# Contacts between a nanobody and a meningococcal autotransporter

The starting design was a nanobody whose three complementarity-determining regions (CDRs) lay across strands and loops of an autotransporter domain-containing protein from Neisseria meningitidis.

Target sequence: MGYEKYKDTEVGEKTTINVEREAFYTKAHADLTSDLGSGWYLNPWAEVKVDLNAKLKQNATVSGASSNINAKTRGWGVGVGANIGKQITDTVGIEAGPFYKHRHFKASGDFVLDGENTRVDPTKINEYGVRVGVKF

Starting nanobody: QVQLQESGGGLVQAGGSLRLSCAASGSGFAINIAGWYRQAPGKQRELVAHSINKDNTEYADSVKGRFTISRDNAKNTVYLQMNSLKPEDTAVYYCNANLVYLEGRPKNYWGQGTQVTVSS

Predicted starting complex, target first:
Amino acid sequence: MGYEKYKDTEVGEKTTINVEREAFYTKAHADLTSDLGSGWYLNPWAEVKVDLNAKLKQNATVSGASSNINAKTRGWGVGVGANIGKQITDTVGIEAGPFYKHRHFKASGDFVLDGENTRVDPTKINEYGVRVGVKF
Amino acid sequence: QVQLQESGGGLVQAGGSLRLSCAASGSGFAINIAGWYRQAPGKQRELVAHSINKDNTEYADSVKGRFTISRDNAKNTVYLQMNSLKPEDTAVYYCNANLVYLEGRPKNYWGQGTQVTVSS
Repeated sequence: MGYEKYKDTEVGEKTTINVEREAFYTKAHADLTSDLGSGWYLNPWAEVKVDLNAKLKQNATVSGASSNINAKTRGWGVGVGANIGKQITDTVGIEAGPFYKHRHFKASGDFVLDGENTRVDPTKINEYGVRVGVKF
Repeated sequence: QVQLQESGGGLVQAGGSLRLSCAASGSGFAINIAGWYRQAPGKQRELVAHSINKDNTEYADSVKGRFTISRDNAKNTVYLQMNSLKPEDTAVYYCNANLVYLEGRPKNYWGQGTQVTVSS
């Protein structure tokens, strides 16, 4: 069981947008560490994250006009990757590797905009890259 | 990866009309506050019209009664109907939109602009 709260603010010319997303979730993570010798290792991993309950709030102010949005959302995601690393000391290693994540978000209740219920297509996000980190 | 694409600009005689469109590409969002801005050469960008929501709009004094902003939320498109155009309306018109994403990141986007030229 996990909890996350995300707050962010975007400020531009005569514009302020405040966003808050709050979620209770469950996450499963699995990995293996394979010793490659001489302090090198390979660490493939996979994870799944599922929101149990999530809420989104947005307040936007543009040139003196403002609008407030409230919505219930539900997200899930999967991620896979592999790290190649080197133990630098007995307790510290440096690793890097490719990853891929797929996230899916949908509204799980009414999404009211302009005084009317609005349907927003699910948001699908694919993310890939290289991650660098330190392992203790 | 949303882009706002303006269209409908061009050259028109004074007293004429143009209809600008601003389409937000992609899916997974709704348009919150949207608006049209304009910038004439040597001047700062100024607000022309807001669509705060479907029923709540605001206009600059210089365009009241001549311009009408509207939106089609199903098509993620915002419109500006410009009537009774005057040479002083000549400018590059920019669309601005605040998008609501289900993952909760704040996003405000500007289009690339479309030229409107009103000849006397």

Residues are numbered sequentially along each chain, without an antibody scheme. In CDR1, N32 and I33 sat against the target's A60 to I69 stretch, while CDR2 reached target D114 and E116. CDR3 spanned target E10, I17 and V19 on one side and T73, F105 and V120 on the other. All structures and effects on binding were computed, and none was tested experimentally.

## CDR1 and the middle of CDR3

In N32Q+E103D, the original N32 had hydrogen-bonded to target S67 and touched I69, while E103 lay against target F105 and I125. The predicted effect was positive, and the mutant became the running best. Q32 hydrogen-bonded to the side chains and backbones of target Q58 and S67, and D103 kept the old partners. Glutamine's longer reach probably helped, although neither mutation was tested alone.

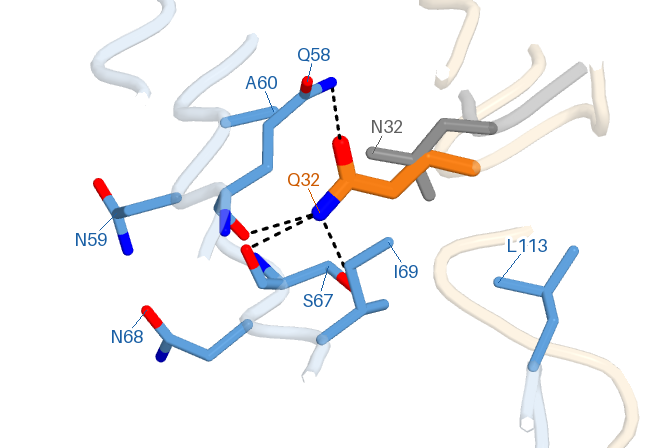
N32Q beside target Q58, S67 and I69, with the old side chain gray, the new one orange and target residues blue. In every panel, a dashed line is a polar contact in that particular model; the text goes by what most predictions agree on, which may be fewer bonds.

Y101F+L102S altered a tyrosine that grazed target L56 and a leucine nestled among target T73, F105, F111 and V120. The pair was predicted to be harmless but was not kept. F101 remained peripheral, while S102 still touched target T73 and F105 and added a backbone hydrogen bond to R21, perhaps offsetting the lost packing.

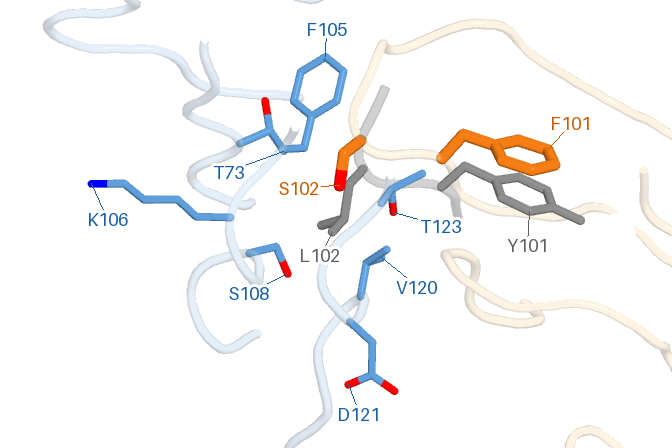
L102S and Y101F with target T73, F105 and V120.

S27N+R105N replaced a serine resting on target D121 and an arginine that brushed target Y6. Predicted binding was essentially unchanged, and the running best stood. Neither asparagine made a persistent contact, suggesting that the old contacts contributed little.

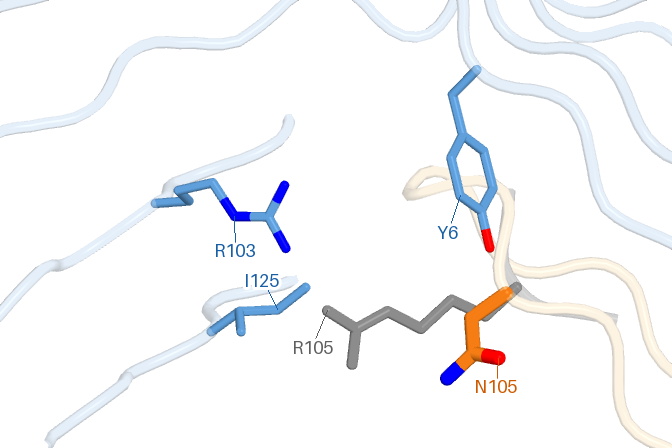
R105N with target Y6, R103 and I125.

Q32N+L102V shortened both the glutamine bridging target Q58 and S67 and the leucine beside target F105. The calculation strongly disfavored it. N32 no longer reached target Q58, whereas V102 retained much of the leucine's packing, making the broken bridge the likelier cause.

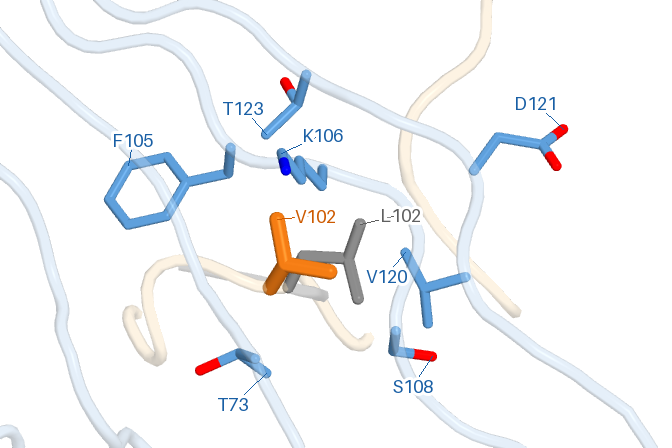
L102V among target T73, F105, S108 and V120.

## Around target I17 and Q58

N53S+P106L changed a CDR2 residue touching target D114 and a proline lying over target D8, E10, I17 and V19. The predicted effect was neutral, and neither mutation was retained. Both replacements preserved those contacts, with L106 adding target T9, which may explain the tolerance.

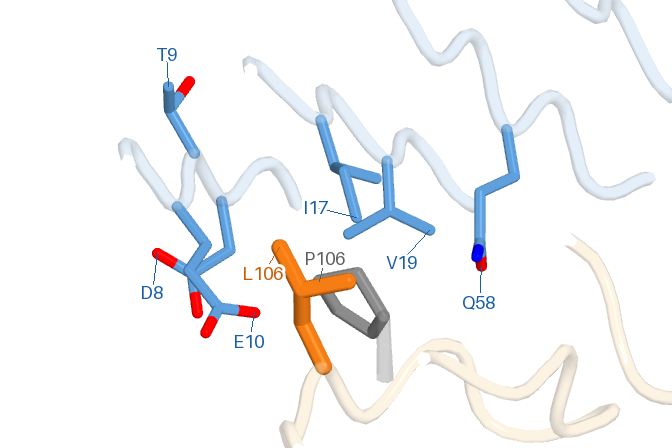
P106L over target D8, T9, E10, I17 and V19.

Before F29M+N98K, F29 had only skimmed target V120, and N98 had touched target I17 and A60. This mutant was predicted to diminish binding. M29 stayed marginal, while K98 lay on target T15 and I17, where a charge may have been poorly suited to the partly nonpolar surface.

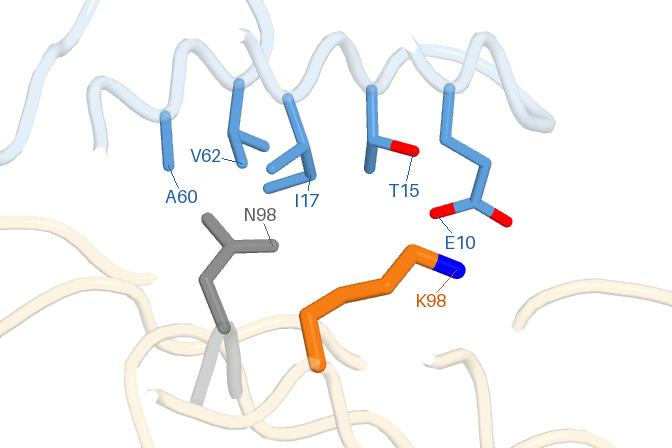
N98K near target T15, I17 and A60.

Q32L+N108S removed the amide bonded to target Q58 and S67 and shortened an asparagine that touched target T15 and bonded through its backbone to E10. The predicted effect was strongly negative. L32 packed against target I17, Q58 and A60, and S108 scarcely reached target E10. Nonpolar packing apparently could not replace the lost hydrogen bonds.

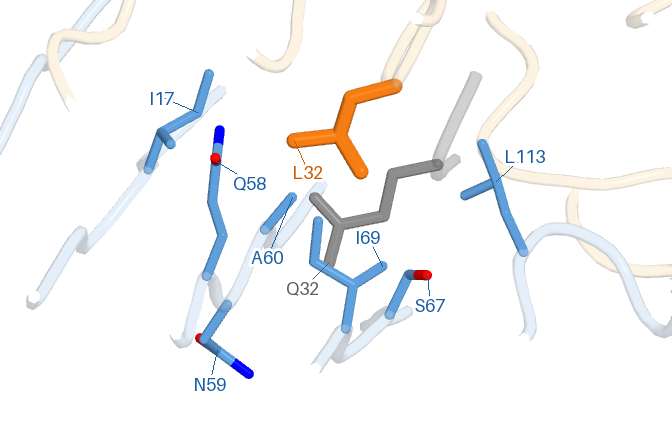
Q32L with target I17, Q58, A60 and S67.

S27H+L99E exchanged the serine on target D121 and a leucine whose backbone bonded to target Q58. It was predicted to be very harmful. H27 merely grazed target P122 and E99 kept the backbone bond, so the contacts at these positions did not explain so large a loss.

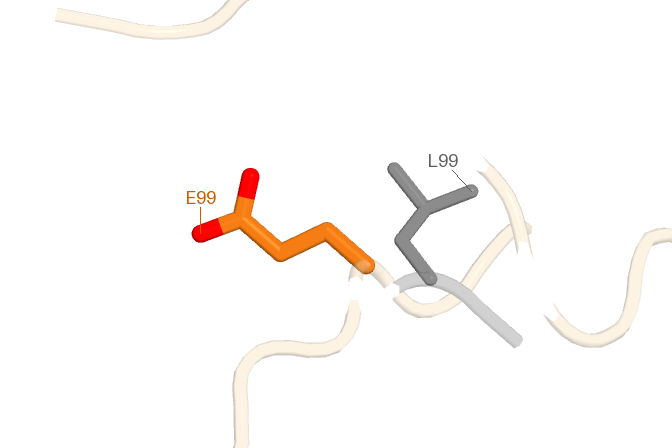
L99E, with no target residue close enough to be drawn.

## The patches around target V62 and V120

I33F+K54R+N108P altered the isoleucine against target A60, V62, S66 and S67, the lysine salt-bridged to target E116, and the asparagine bonded to target E10. The calculation disfavored the combination. F33 traded target S66 and S67 for T15 and I17, and R54 kept the salt bridge while bonding to target D114. P108 lost steady contact, plausibly because proline has no backbone amide hydrogen to donate.

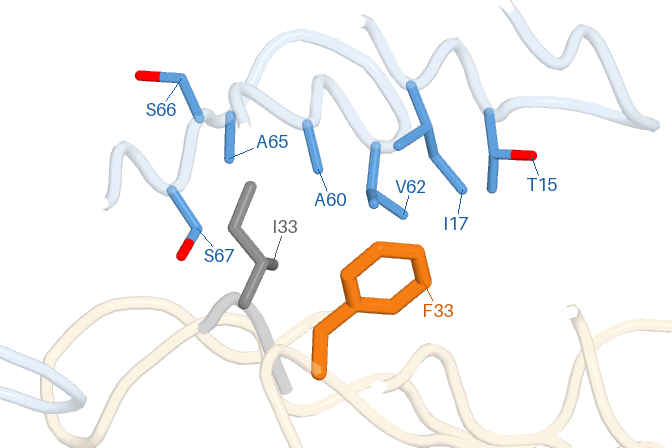
I33F among target T15, I17, A60 and V62.

Q32N+I33F changed adjacent CDR1 residues that together covered target Q58, A60, V62 and S67. Binding was predicted to diminish sharply. F33 again reached target T15 and I17, while both position 32 and the L99 backbone lost their bonds to target Q58. A new bond from binder N98 to Q58 seemed insufficient compensation.

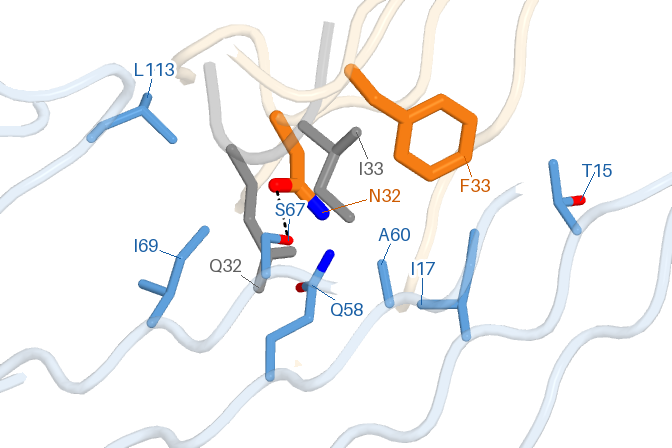
Q32N and I33F with target I17, Q58, A60 and S67.

S27H+G28A+L102T involved the serine on target D121, a glycine loosely adjoining target T123, and the leucine on target F105. The predicted effect was negative. H27 had no stable partner, A28 touched target T123, and T102 lost target F105 and F111 and the backbone bond to T73. Leaving F105 may have mattered, since the tolerated serine had kept that contact.

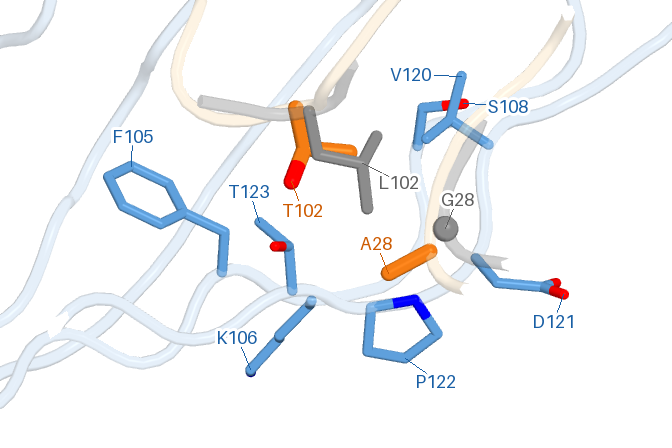
L102T and G28A near target F105, V120 and T123.

Q32L+I33F+G104D replaced the CDR1 pair on target Q58, V62 and S67, together with a glycine lightly touching target Y6, V19 and L56. It was heavily disfavored by the calculation. No reliable pose emerged, so no new contacts could be offered in explanation.

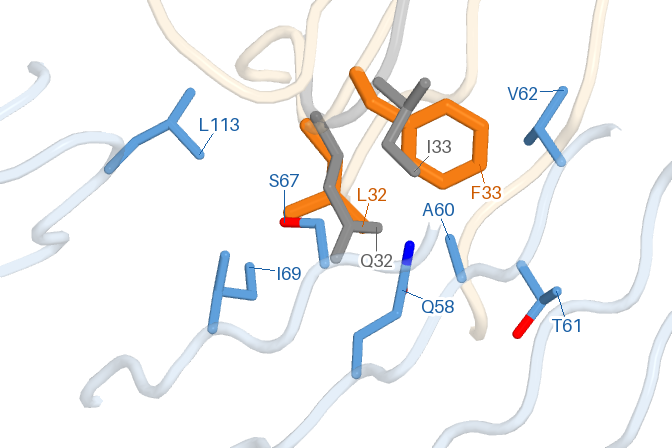
Q32L and I33F laid onto the earlier design's pose, beside target Q58, V62 and S67.

G28S+I33V+V100G changed the glycine near target D121, the isoleucine on target A60 and V62, and a valine against target I69 and F111. A large negative effect was predicted. The pose shifted, leaving S28 marginal, V33 touching only target V62, and G100 without steady contact. The loss of nonpolar bulk was a likely cause.

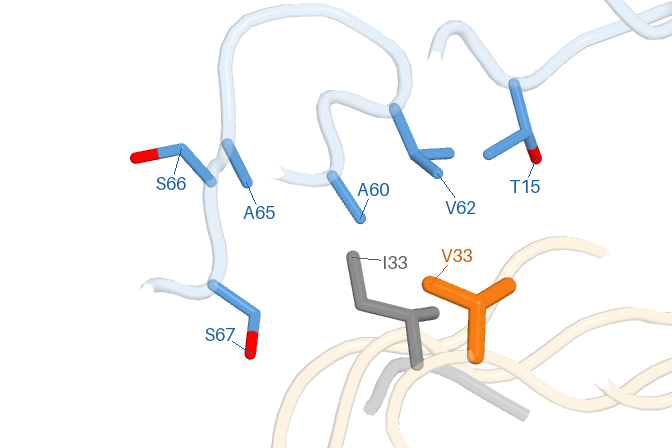
I33V near target A60, V62 and S67.

## CDR3 and the target's N-terminal strands

In N98M+Y101F+G104S, the asparagine had rested on target I17 and A60, the tyrosine had grazed target L56, and the glycine had brushed target Y6, V19 and L56. The mutant was predicted to boost binding and became the running best. M98 packed against target T15 and I17, S104 met target Y6, and F101 stayed peripheral. Uncharged methionine may have suited this surface better than lysine had, though its contribution was not isolated.

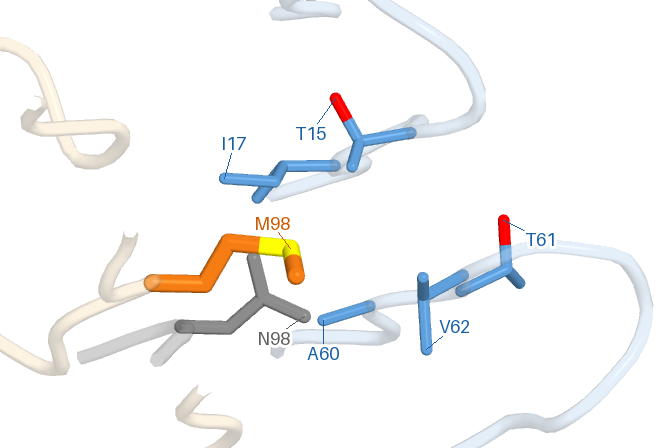
N98M beside target T15, I17 and A60.

Q32K+M98N+L99V replaced the glutamine bridging target Q58 and S67, the methionine on target T15 and I17, and the leucine bonded to Q58. The calculation judged it very harmful. K32 hydrogen-bonded to target S67 but not Q58, N98 lost target T15, and V99 kept the backbone bond. The broken bridge and reduced packing could both have contributed.

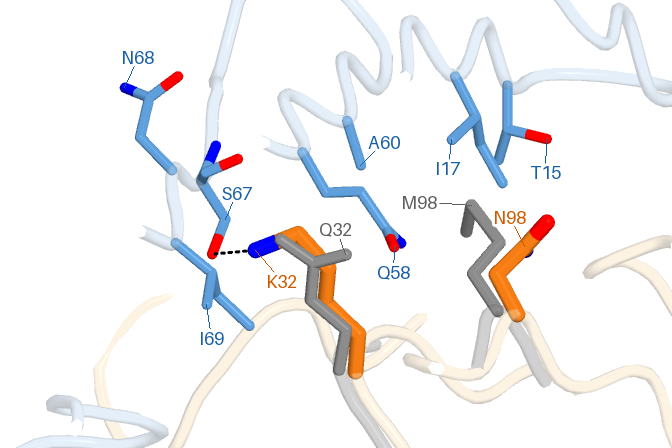
Q32K and M98N with target T15, I17, Q58 and S67.

S104V+K107F altered the serine on target Y6 and a lysine that lay over target E10, I17 and V19, its backbone bonded to E10. It was predicted to be harmful. V104 added contact with target R21 and F107 with target D8, but the backbone bond disappeared. Removing a positive charge beside these acidic residues may also have been costly.

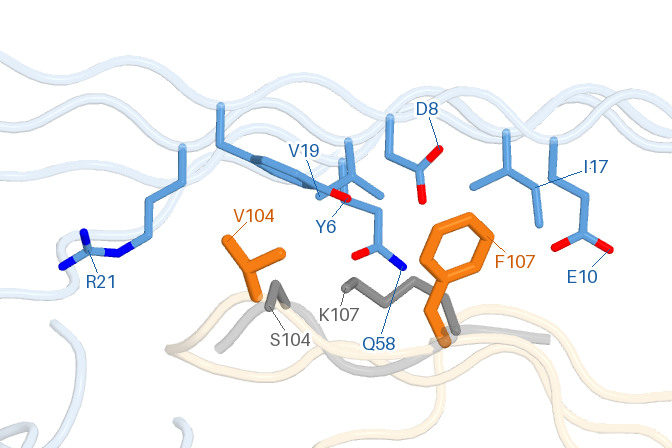
K107F and S104V near target Y6, D8, E10 and R21.

G28L+P106Y+N108F enlarged the glycine near target D121, a proline now only brushing target E10, and the asparagine bonded to target E10 and T15. The predicted effect was strongly negative. In a shifted pose, the L28 backbone bonded to target D121 and Y106 to target E10, while F108 touched only target I17. The added bulk may have displaced the loops, as CDR1 lost some packing.

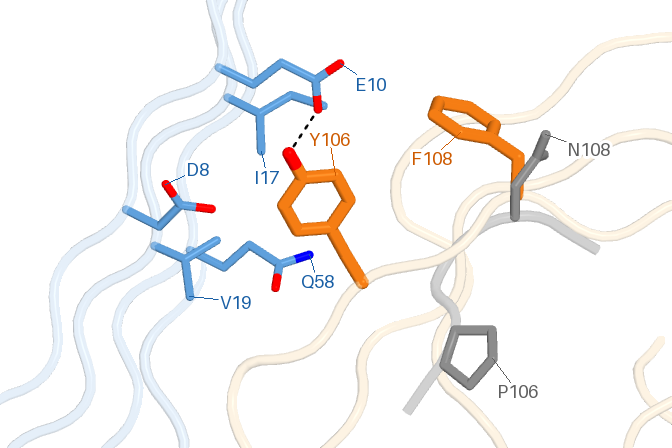
P106Y and N108F near target E10, I17 and V19, with the old binder laid onto the new pose.

Q32L+M98Y substituted the glutamine bonded to target Q58 and S67 and the methionine on target T15 and I17. It was predicted to diminish binding greatly. The nanobody moved, placing L32 on target V62, A65 and S66 and Y98 on V62. Losing the polar anchor while adding a large ring probably unsettled the original fit.

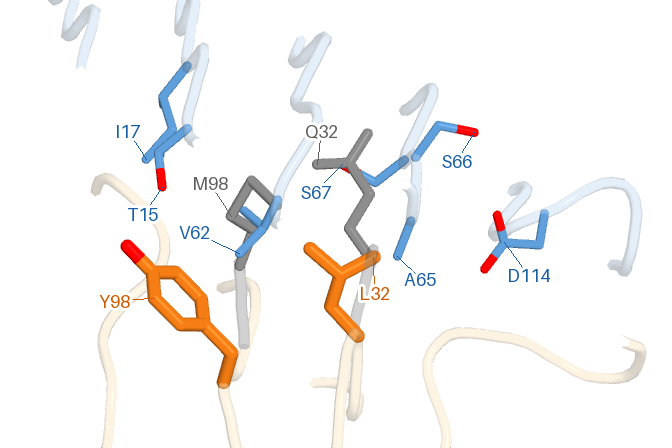
Q32L and M98Y with target V62, A65 and S66.

## The interface as a whole

The best design overall carried N32Q+N98M+Y101F+E103D+G104S. The calculation strongly favored it over the start, although its interface was predicted with only moderate confidence.

Final nanobody: QVQLQESGGGLVQAGGSLRLSCAASGSGFAIQIAGWYRQAPGKQRELVAHSINKDNTEYADSVKGRFTISRDNAKNTVYLQMNSLKPEDTAVYYCNAMLVFLDSRPKNYWGQGTQVTVSS

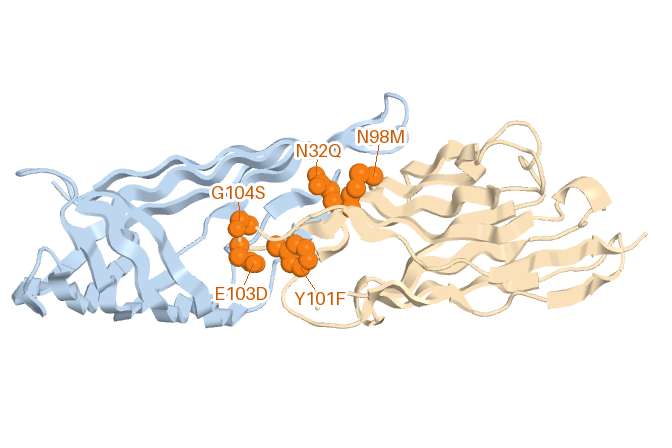
The whole final complex, with the target pale blue, the binder pale orange and side chains that differ from the start as orange spheres.

The predictions favored glutamine at binder position 32, bridging target Q58 and S67. Every mutant that replaced it fared far worse, though always alongside other mutations. They also favored medium-sized nonpolar side chains: I33 on target A60 and V62, M98 on target T15 and I17, and V100 on target I69. Binder L102 and D103 covered target F105, while the polar K107 and N108 held target E10 through their backbones.

Some substitutions appeared tolerable at binder positions 27, 53, 101, 102, 105 and 106. The changes to avoid, judging from disfavored combinations, were aromatic rings at 33, 98, 107 or 108, lysine at 98, glutamate at 99, trimming of 33 and 100, and anything that broke the hydrogen bonds to target Q58 or E10.